A histidine near the end of the target chain sits among side chains from both halves of an antibody. It belongs to a bacterial ribosomal protein eL8/eL30/eS12/Gadd45 domain-containing protein, and our binder is an antibody Fv.

Target sequence: MNEAKIRTLLGLARRARKLAVGASAVEAHLRKQAIYLILLAEDAGANKERKLQNQLTSLQLKCPVIRYANKHDLGEILNHPDVAIIGVLDRHFADGIIMHAHFDGK

Starting design: VH: EVKLVESGGGLVKPGGSLKLSCAASGFTFSNYWMSWVRQSPEKRLEWVAEVNRDGSAKYYPDTVTGRFTISRDNAKNILYLEMSSLRSEDTAMYYCTRPLSANIDSDPFKYWGQGTLVTVSA VL: DILLTQSPASLSASVGETVTITCRASENIGILFAWYQQKQGKSPQLLVYNIDKLAEGVPSRFSGSGSDTQFSLKINTLQPEDFGTYYCQHIGNVGTTFGGGTKLEIK

Every structure here, and every verdict on whether binding rises, falls or holds, comes from computation rather than measurement. Numbering runs sequentially along each chain, following no antibody scheme. Binder residues are marked heavy-chain or light-chain; unmarked ones, like that histidine, H102, are the target's.

## Heavy-chain S106L, light-chain N93R

Is binding impaired by heavy-chain S106L with light-chain N93R? Not at all; it is predicted to improve, and this variant becomes the parent sequence, on which the next swaps are made.

In CDR-H3, serine rests against P64, whereas leucine covers K62 and C63 too. In CDR-L3, asparagine simply leans on K62, while arginine pairs with it backbone to backbone, hydrogen-bonds to the backbone of Q33 and I35, and meets Y36. Either longer side chain could explain the gain, which comes despite lost heavy-chain bonds to the target's D104 and G105.

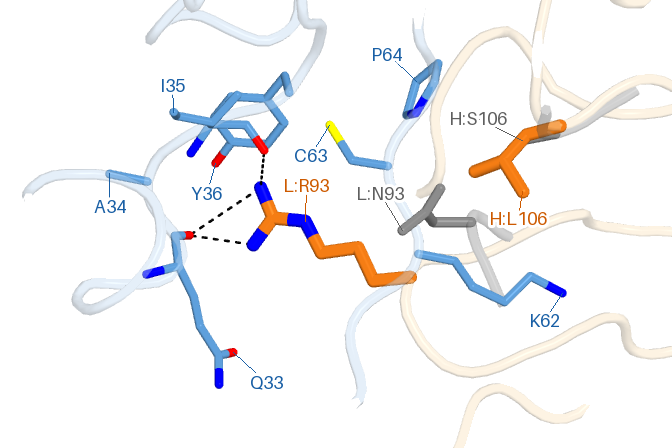
Light-chain N93R and heavy-chain S106L near Q33, Y36, K62 and P64, with the old binder laid onto the new pose, old side chains gray, new ones orange and target residues blue. Dashes in these pictures mark polar contacts in a single prediction; the description keeps to bonds found in a majority of the models.

## Heavy-chain I104F

Could you say whether heavy-chain I104F is a favourable change? It is predicted to be unfavourable, so the parent sequence stays.

This CDR-H3 isoleucine nestles against I66, A101 and H102, between a strand and a helix. Phenylalanine keeps those partners and adds I98, so contacts alone don't explain the decline. Perhaps the rigid ring fits less comfortably.

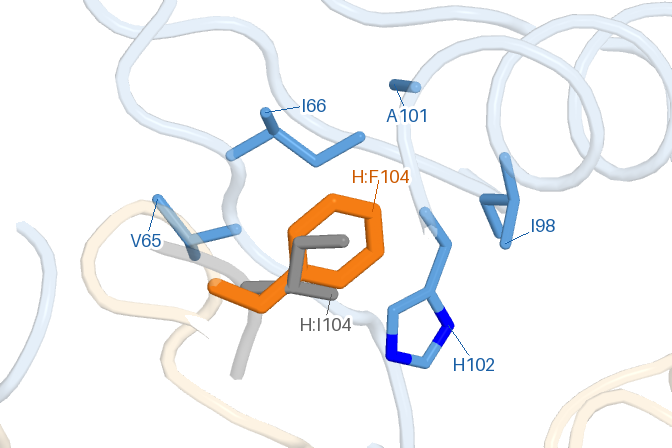
Heavy-chain I104F among I66, I98, A101 and H102.

## Heavy-chain E50W, light-chain R93L

How would you rate heavy-chain E50W with light-chain R93L? Very harmful to predicted binding, most likely, and neither swap is kept.

In the parent sequence, the glutamate forms a salt bridge with K62 and the arginine bonds to the backbone of Q33 and I35. Tryptophan has no charge and leucine no side-chain donor to continue those roles. The variant cannot be placed reliably on the target, however, so its contacts are unknown.

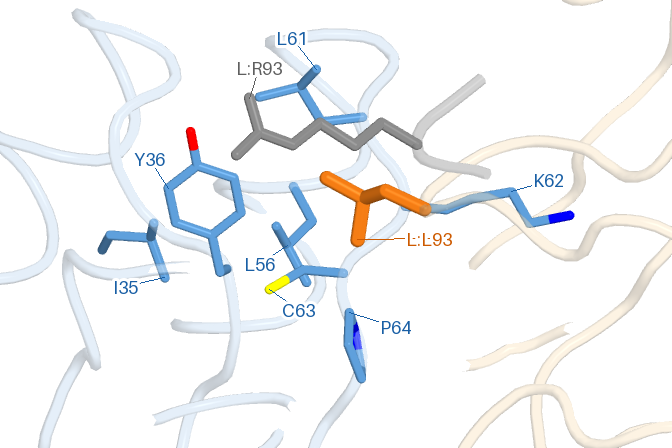
Light-chain R93L near I35, Y36 and K62, with the variant laid onto the earlier design's pose.

## Light-chain N50H

Does light-chain N50H impair binding? Yes, by prediction it does, and we keep the asparagine.

That CDR-L2 residue hydrogen-bonds to H102. Histidine instead lies against I98 and H102, and heavy-chain D107 loses its own hydrogen bond to H102. Extra packing seems a poor exchange for polar partners at the target's ring.

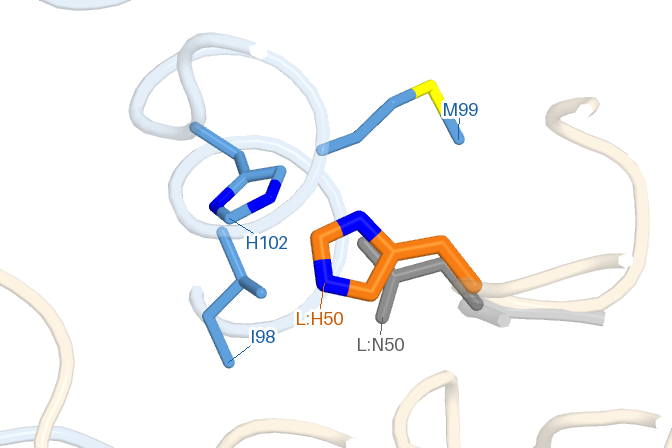
Light-chain N50H beside I98, M99 and H102.

## Light-chain V94Y

Would you call light-chain V94Y favourable? Yes, computed binding improves, and the swap joins the parent sequence.

Valine only grazes K62. Tyrosine hydrogen-bonds to Q33 and rests on L61, while neighbouring light-chain R93 also settles against Q33. A nonpolar ring with a polar tip appears well matched to loops offering both a leucine and a glutamine.

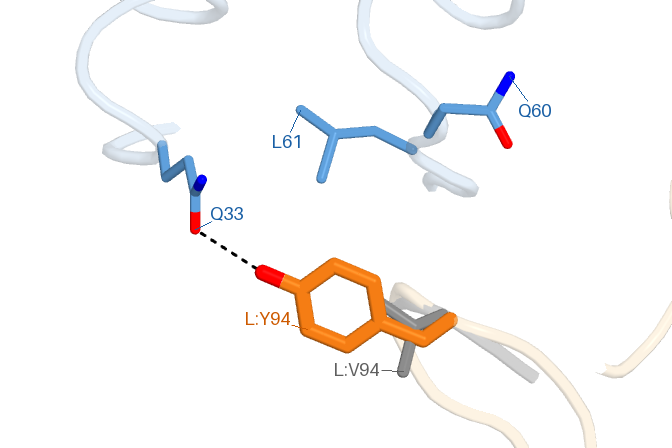
Light-chain V94Y with Q33, Q60 and L61.

## Heavy-chain D54T, light-chain I31T

What is your rating of heavy-chain D54T with light-chain I31T? Most likely harmful, with a large predicted loss; both are dropped.

The aspartate merely brushes R50, and its replacement has no lasting contact. The CDR-L1 isoleucine does more, bonding to D95 through its backbone and covering D95, I98 and M99 on a helix. Threonine engages only D95. Uncovering the helix's hydrophobic patch is the likelier cause, though the swaps aren't separated.

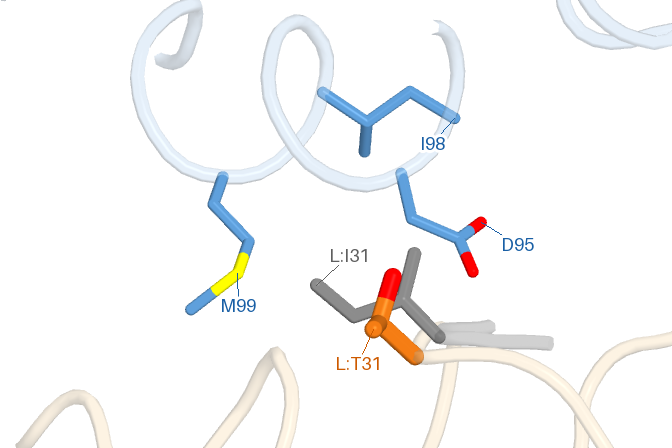
Light-chain I31T facing D95, I98 and M99.

## Heavy-chain D105T, light-chain Y49F/I91E

Does binding suffer with heavy-chain D105T and light-chain Y49F/I91E? No, it is predicted to strengthen, and all three enter the parent sequence.

Threonine keeps the aspartate's backbone pairing with V65 but gives up a salt bridge to R67 and a hydrogen bond to Q53, which heavy-chain A57 and Y59 now engage. Phenylalanine sits against H102 as tyrosine did. Glutamate just reaches the positively charged K62, where isoleucine had no regular contact. These trades don't clearly explain the gain, and no single swap can claim it.

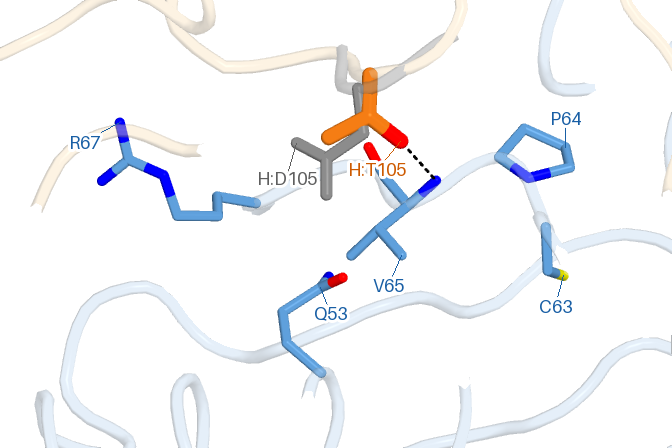
Heavy-chain D105T alongside Q53, V65 and R67.

## Light-chain I31Y

Is light-chain I31Y a favourable swap? No, modelled binding is far worse, and isoleucine stays.

Tyrosine bonds to the backbone of Y36 and touches Y36, R91 and D95. In doing so it abandons isoleucine's hold on I98 and M99 and the backbone bond to D95. As with threonine, leaving the hydrophobic patch may cost more than new contacts repay.

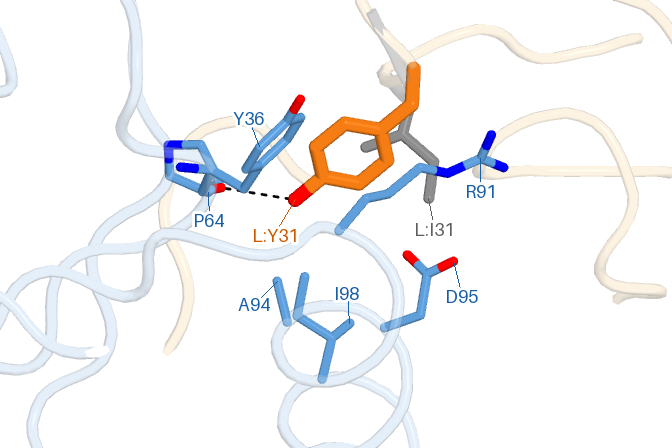
Light-chain I31Y near Y36, R91, D95 and I98, with the old binder laid onto the new pose.

## Heavy-chain N52I/L100V/D107G

How should we rate heavy-chain N52I/L100V/D107G? Probably harmful, since predicted binding falls; the parent sequence stands.

Isoleucine meets Q53 more fully than asparagine did. But valine loses leucine's contact with H102 and K106, and glycine loses aspartate's hydrogen bond and packing at H102. Heavy-chain N103 also loosens its grip on R67. Together, those losses plausibly outweigh the gain at Q53.

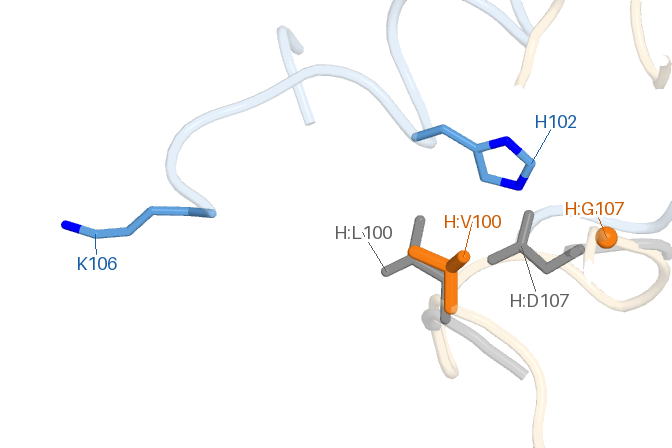
Heavy-chain L100V/D107G beside H102 and K106.

## Heavy-chain I104L

Is binding weakened by heavy-chain I104L? No, it is predicted to be about the same, and the parent sequence keeps isoleucine.

Leucine stays on I66 and exchanges A101 and H102 for I98. Set beside the phenylalanine variant, this suggests that a medium aliphatic side chain matters more here than its exact partners.

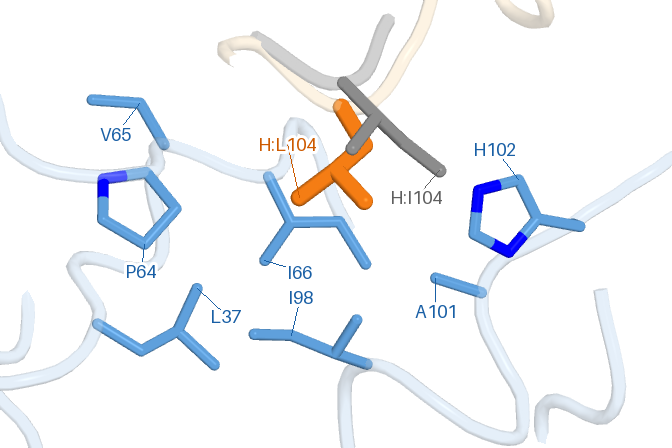
Heavy-chain I104L amid I66, I98, A101 and H102.

## Heavy-chain L100V/S101W

Can anyone say whether heavy-chain L100V/S101W is favourable? It is strongly unfavourable in the prediction, and we leave it behind.

Valine again falls short of H102 and K106. Tryptophan presses on H102, which serine hardly reached, but heavy-chain D107 loses its hydrogen bond there, and heavy-chain N103 loses contacts with R67. The shorter side chain, crowding by the larger one, or both could be responsible.

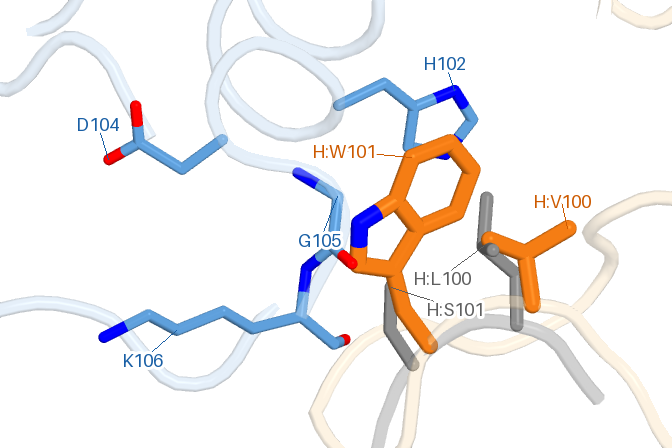
Heavy-chain L100V/S101W near H102, D104 and K106.

## Light-chain I31L/Y94I

What verdict would you give light-chain I31L/Y94I? Most likely harmful: computed binding drops sharply, and neither swap carries forward.

Leucine still covers D95, I98 and M99 but lacks the backbone bond to D95, and adjacent light-chain L32 slips off I98. Replacing tyrosine forfeits Q33 and L61 for a faint touch on K62. That undoes contacts from an earlier gain, so we cannot say whether leucine alone would be tolerated.

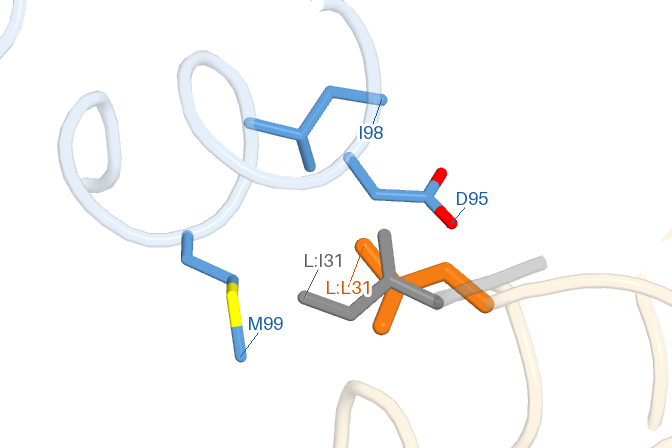
Light-chain I31L against D95, I98 and M99.

## Heavy-chain N103V/L106T, light-chain F33L

Is binding impaired by heavy-chain N103V/L106T with light-chain F33L? Yes, the predicted loss is severe, and the parent sequence is unchanged.

Asparagine grips R67 through backbone pairing, further hydrogen bonding and packing; valine only skims the area. Threonine retains P64 but not leucine's reach to K62 and C63. CDR-H3 thus seems to loosen along the target's strand. The light-chain position makes no stable contact before or after, though it could act indirectly.

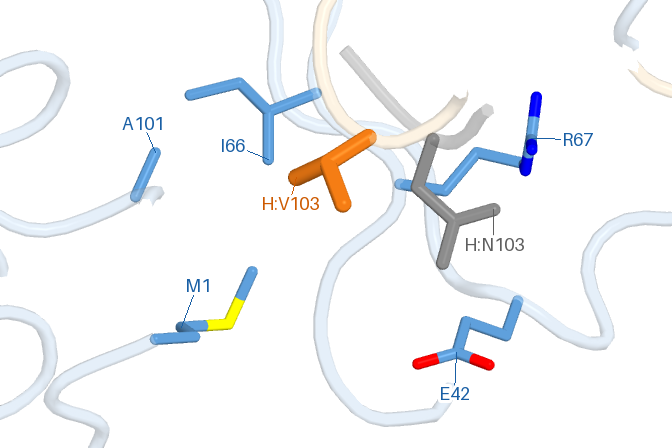
Heavy-chain N103V near M1, I66, R67 and A101.

## Heavy-chain L100Y/I104L, light-chain G30E

Would heavy-chain L100Y/I104L with light-chain G30E be favourable? No, binding is expected to be much weaker, and the variant is set aside.

Tyrosine keeps H102 but loses K106, and the new leucine holds only I98 in place of I66, A101 and H102. Glutamate leans on R91, which glycine scarcely met, while light-chain I31 loses its bond to D95 and light-chain L32 leaves I98. Since heavy-chain I104L alone is neutral, suspicion falls on the other swaps or the combination.

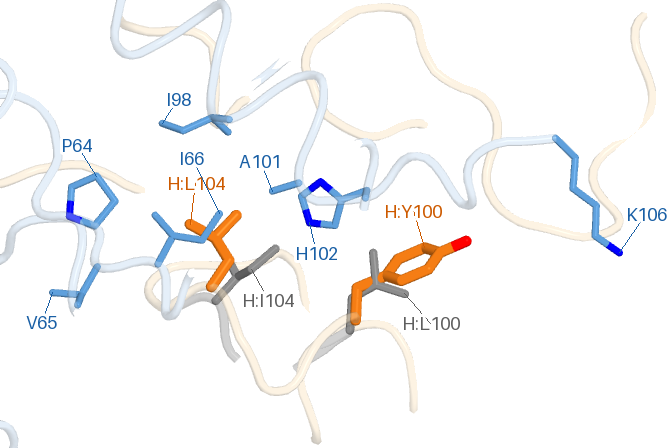
Heavy-chain L100Y/I104L with I66, I98, H102 and K106.

## Heavy-chain E50P/R53H

How does heavy-chain E50P/R53H rate? Very harmful, most likely, to modelled binding, so the parent sequence remains.

Proline removes glutamate's salt bridge with K62 and may also strain the backbone. Histidine hydrogen-bonds to R67 and avoids arginine's like-charge encounter with it, but sacrifices the salt bridge to E49. Losing complementary charges from CDR-H2 is a reasonable explanation.

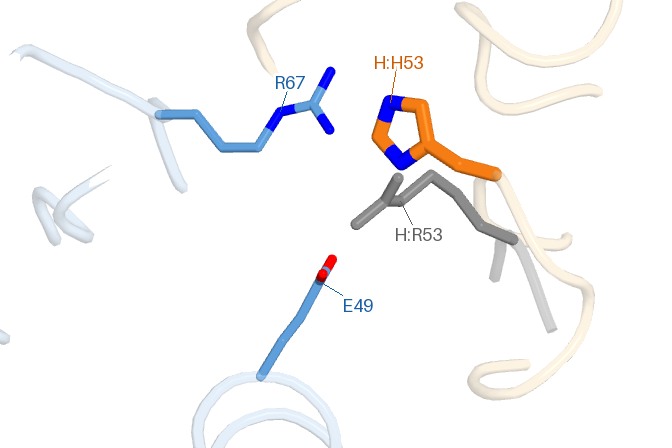
Heavy-chain R53H beside E49 and R67.

## Heavy-chain R53Y, light-chain G92L/Y94I

Do you expect heavy-chain R53Y with light-chain G92L/Y94I to be favourable? The prediction is heavily unfavourable, and none is retained.

The new tyrosine only brushes E49 and R67, with no charge for arginine's salt bridge. Leucine, like glycine, hardly meets K62. Isoleucine again surrenders Q33 and L61, this time just skimming Q60. Losses on both chains may contribute.

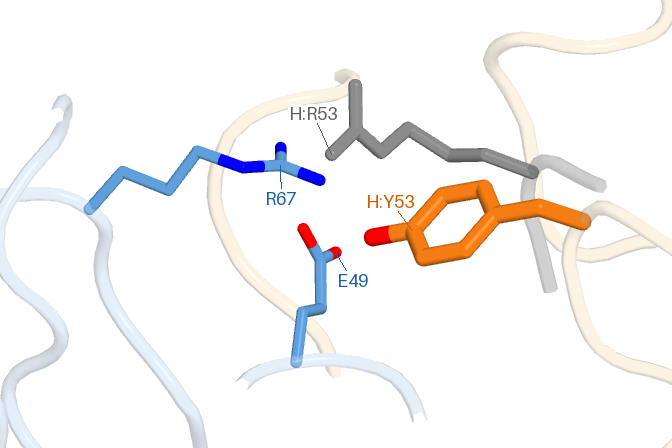
Heavy-chain R53Y facing E49 and R67.

## Heavy-chain S56D, light-chain I29Y/F49L

Does heavy-chain S56D with light-chain I29Y/F49L impair binding? Yes, predicted binding declines, and we keep the parent sequence.

Aspartate, like serine, remains at the fringe of R50, forming no salt bridge. Tyrosine turns isoleucine's glancing contact with R91 into a backbone hydrogen bond. Leucine touches H102 as phenylalanine did, but heavy-chain L100 leaves H102 and heavy-chain Y59 leaves T57. An aromatic neighbour may suit the histidine better, though these contacts don't settle the cause.

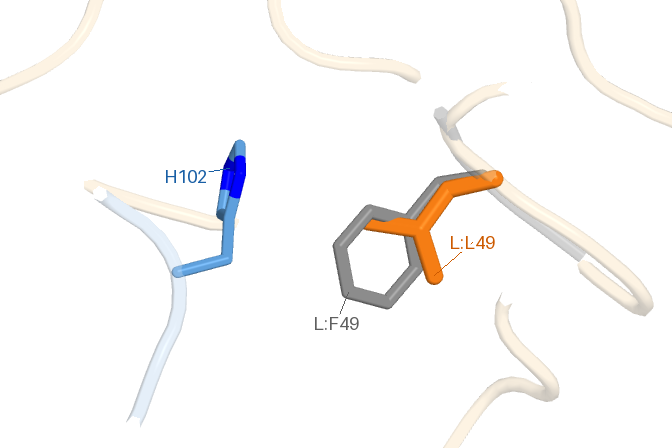
Light-chain F49L next to H102.

## What does this target want?

The best design carries heavy-chain D105T/S106L and light-chain Y49F/I91E/N93R/V94Y. It is predicted to bind far better than the start, through a confidently modelled interface.

Final design: VH: EVKLVESGGGLVKPGGSLKLSCAASGFTFSNYWMSWVRQSPEKRLEWVAEVNRDGSAKYYPDTVTGRFTISRDNAKNILYLEMSSLRSEDTAMYYCTRPLSANITLDPFKYWGQGTLVTVSA VL: DILLTQSPASLSASVGETVTITCRASENIGILFAWYQQKQGKSPQLLVFNIDKLAEGVPSRFSGSGSDTQFSLKINTLQPEDFGTYYCQHEGRYGTTFGGGTKLEIK

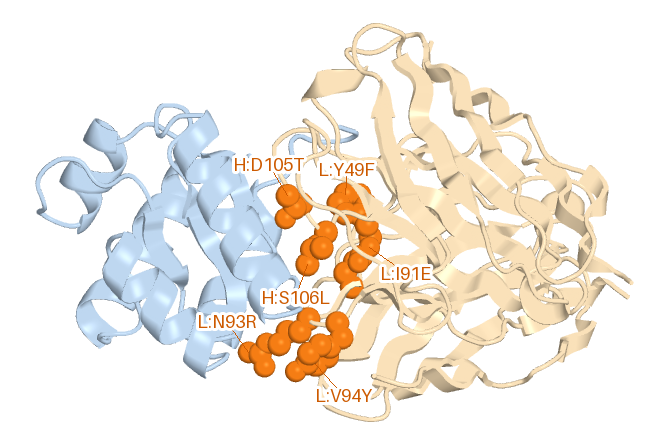
The whole final complex, with the target pale blue, the binder pale orange and side chains that differ from the start as orange spheres.

The predictions favour a CDR-H3 that pairs its backbone with V65 and R67 through heavy-chain T105 and N103, with a medium aliphatic residue at heavy-chain 104 and heavy-chain L106 over K62 to P64. Around H102, they favour hydrogen bonds from heavy-chain D107 and light-chain N50, plus nonpolar cover from heavy-chain L100 and light-chain F49.

Farther out, they prefer light-chain I31 on the I98 and M99 patch, the long, polar-tipped light-chain R93 and Y94 at Q33 and L61, and opposite charges from heavy-chain E50 and R53 facing K62 and E49. The evidence is most direct for light-chain 31, 50 and 94 and heavy-chain 104, where swaps are tested alone.

They discourage aromatic rings at light-chain 31 or heavy-chain 104, shorter side chains around H102, and removing the CDR-H2 salt bridges. New contacts help the predictions most clearly where a side chain that falls short is extended and the existing anchors stay in place.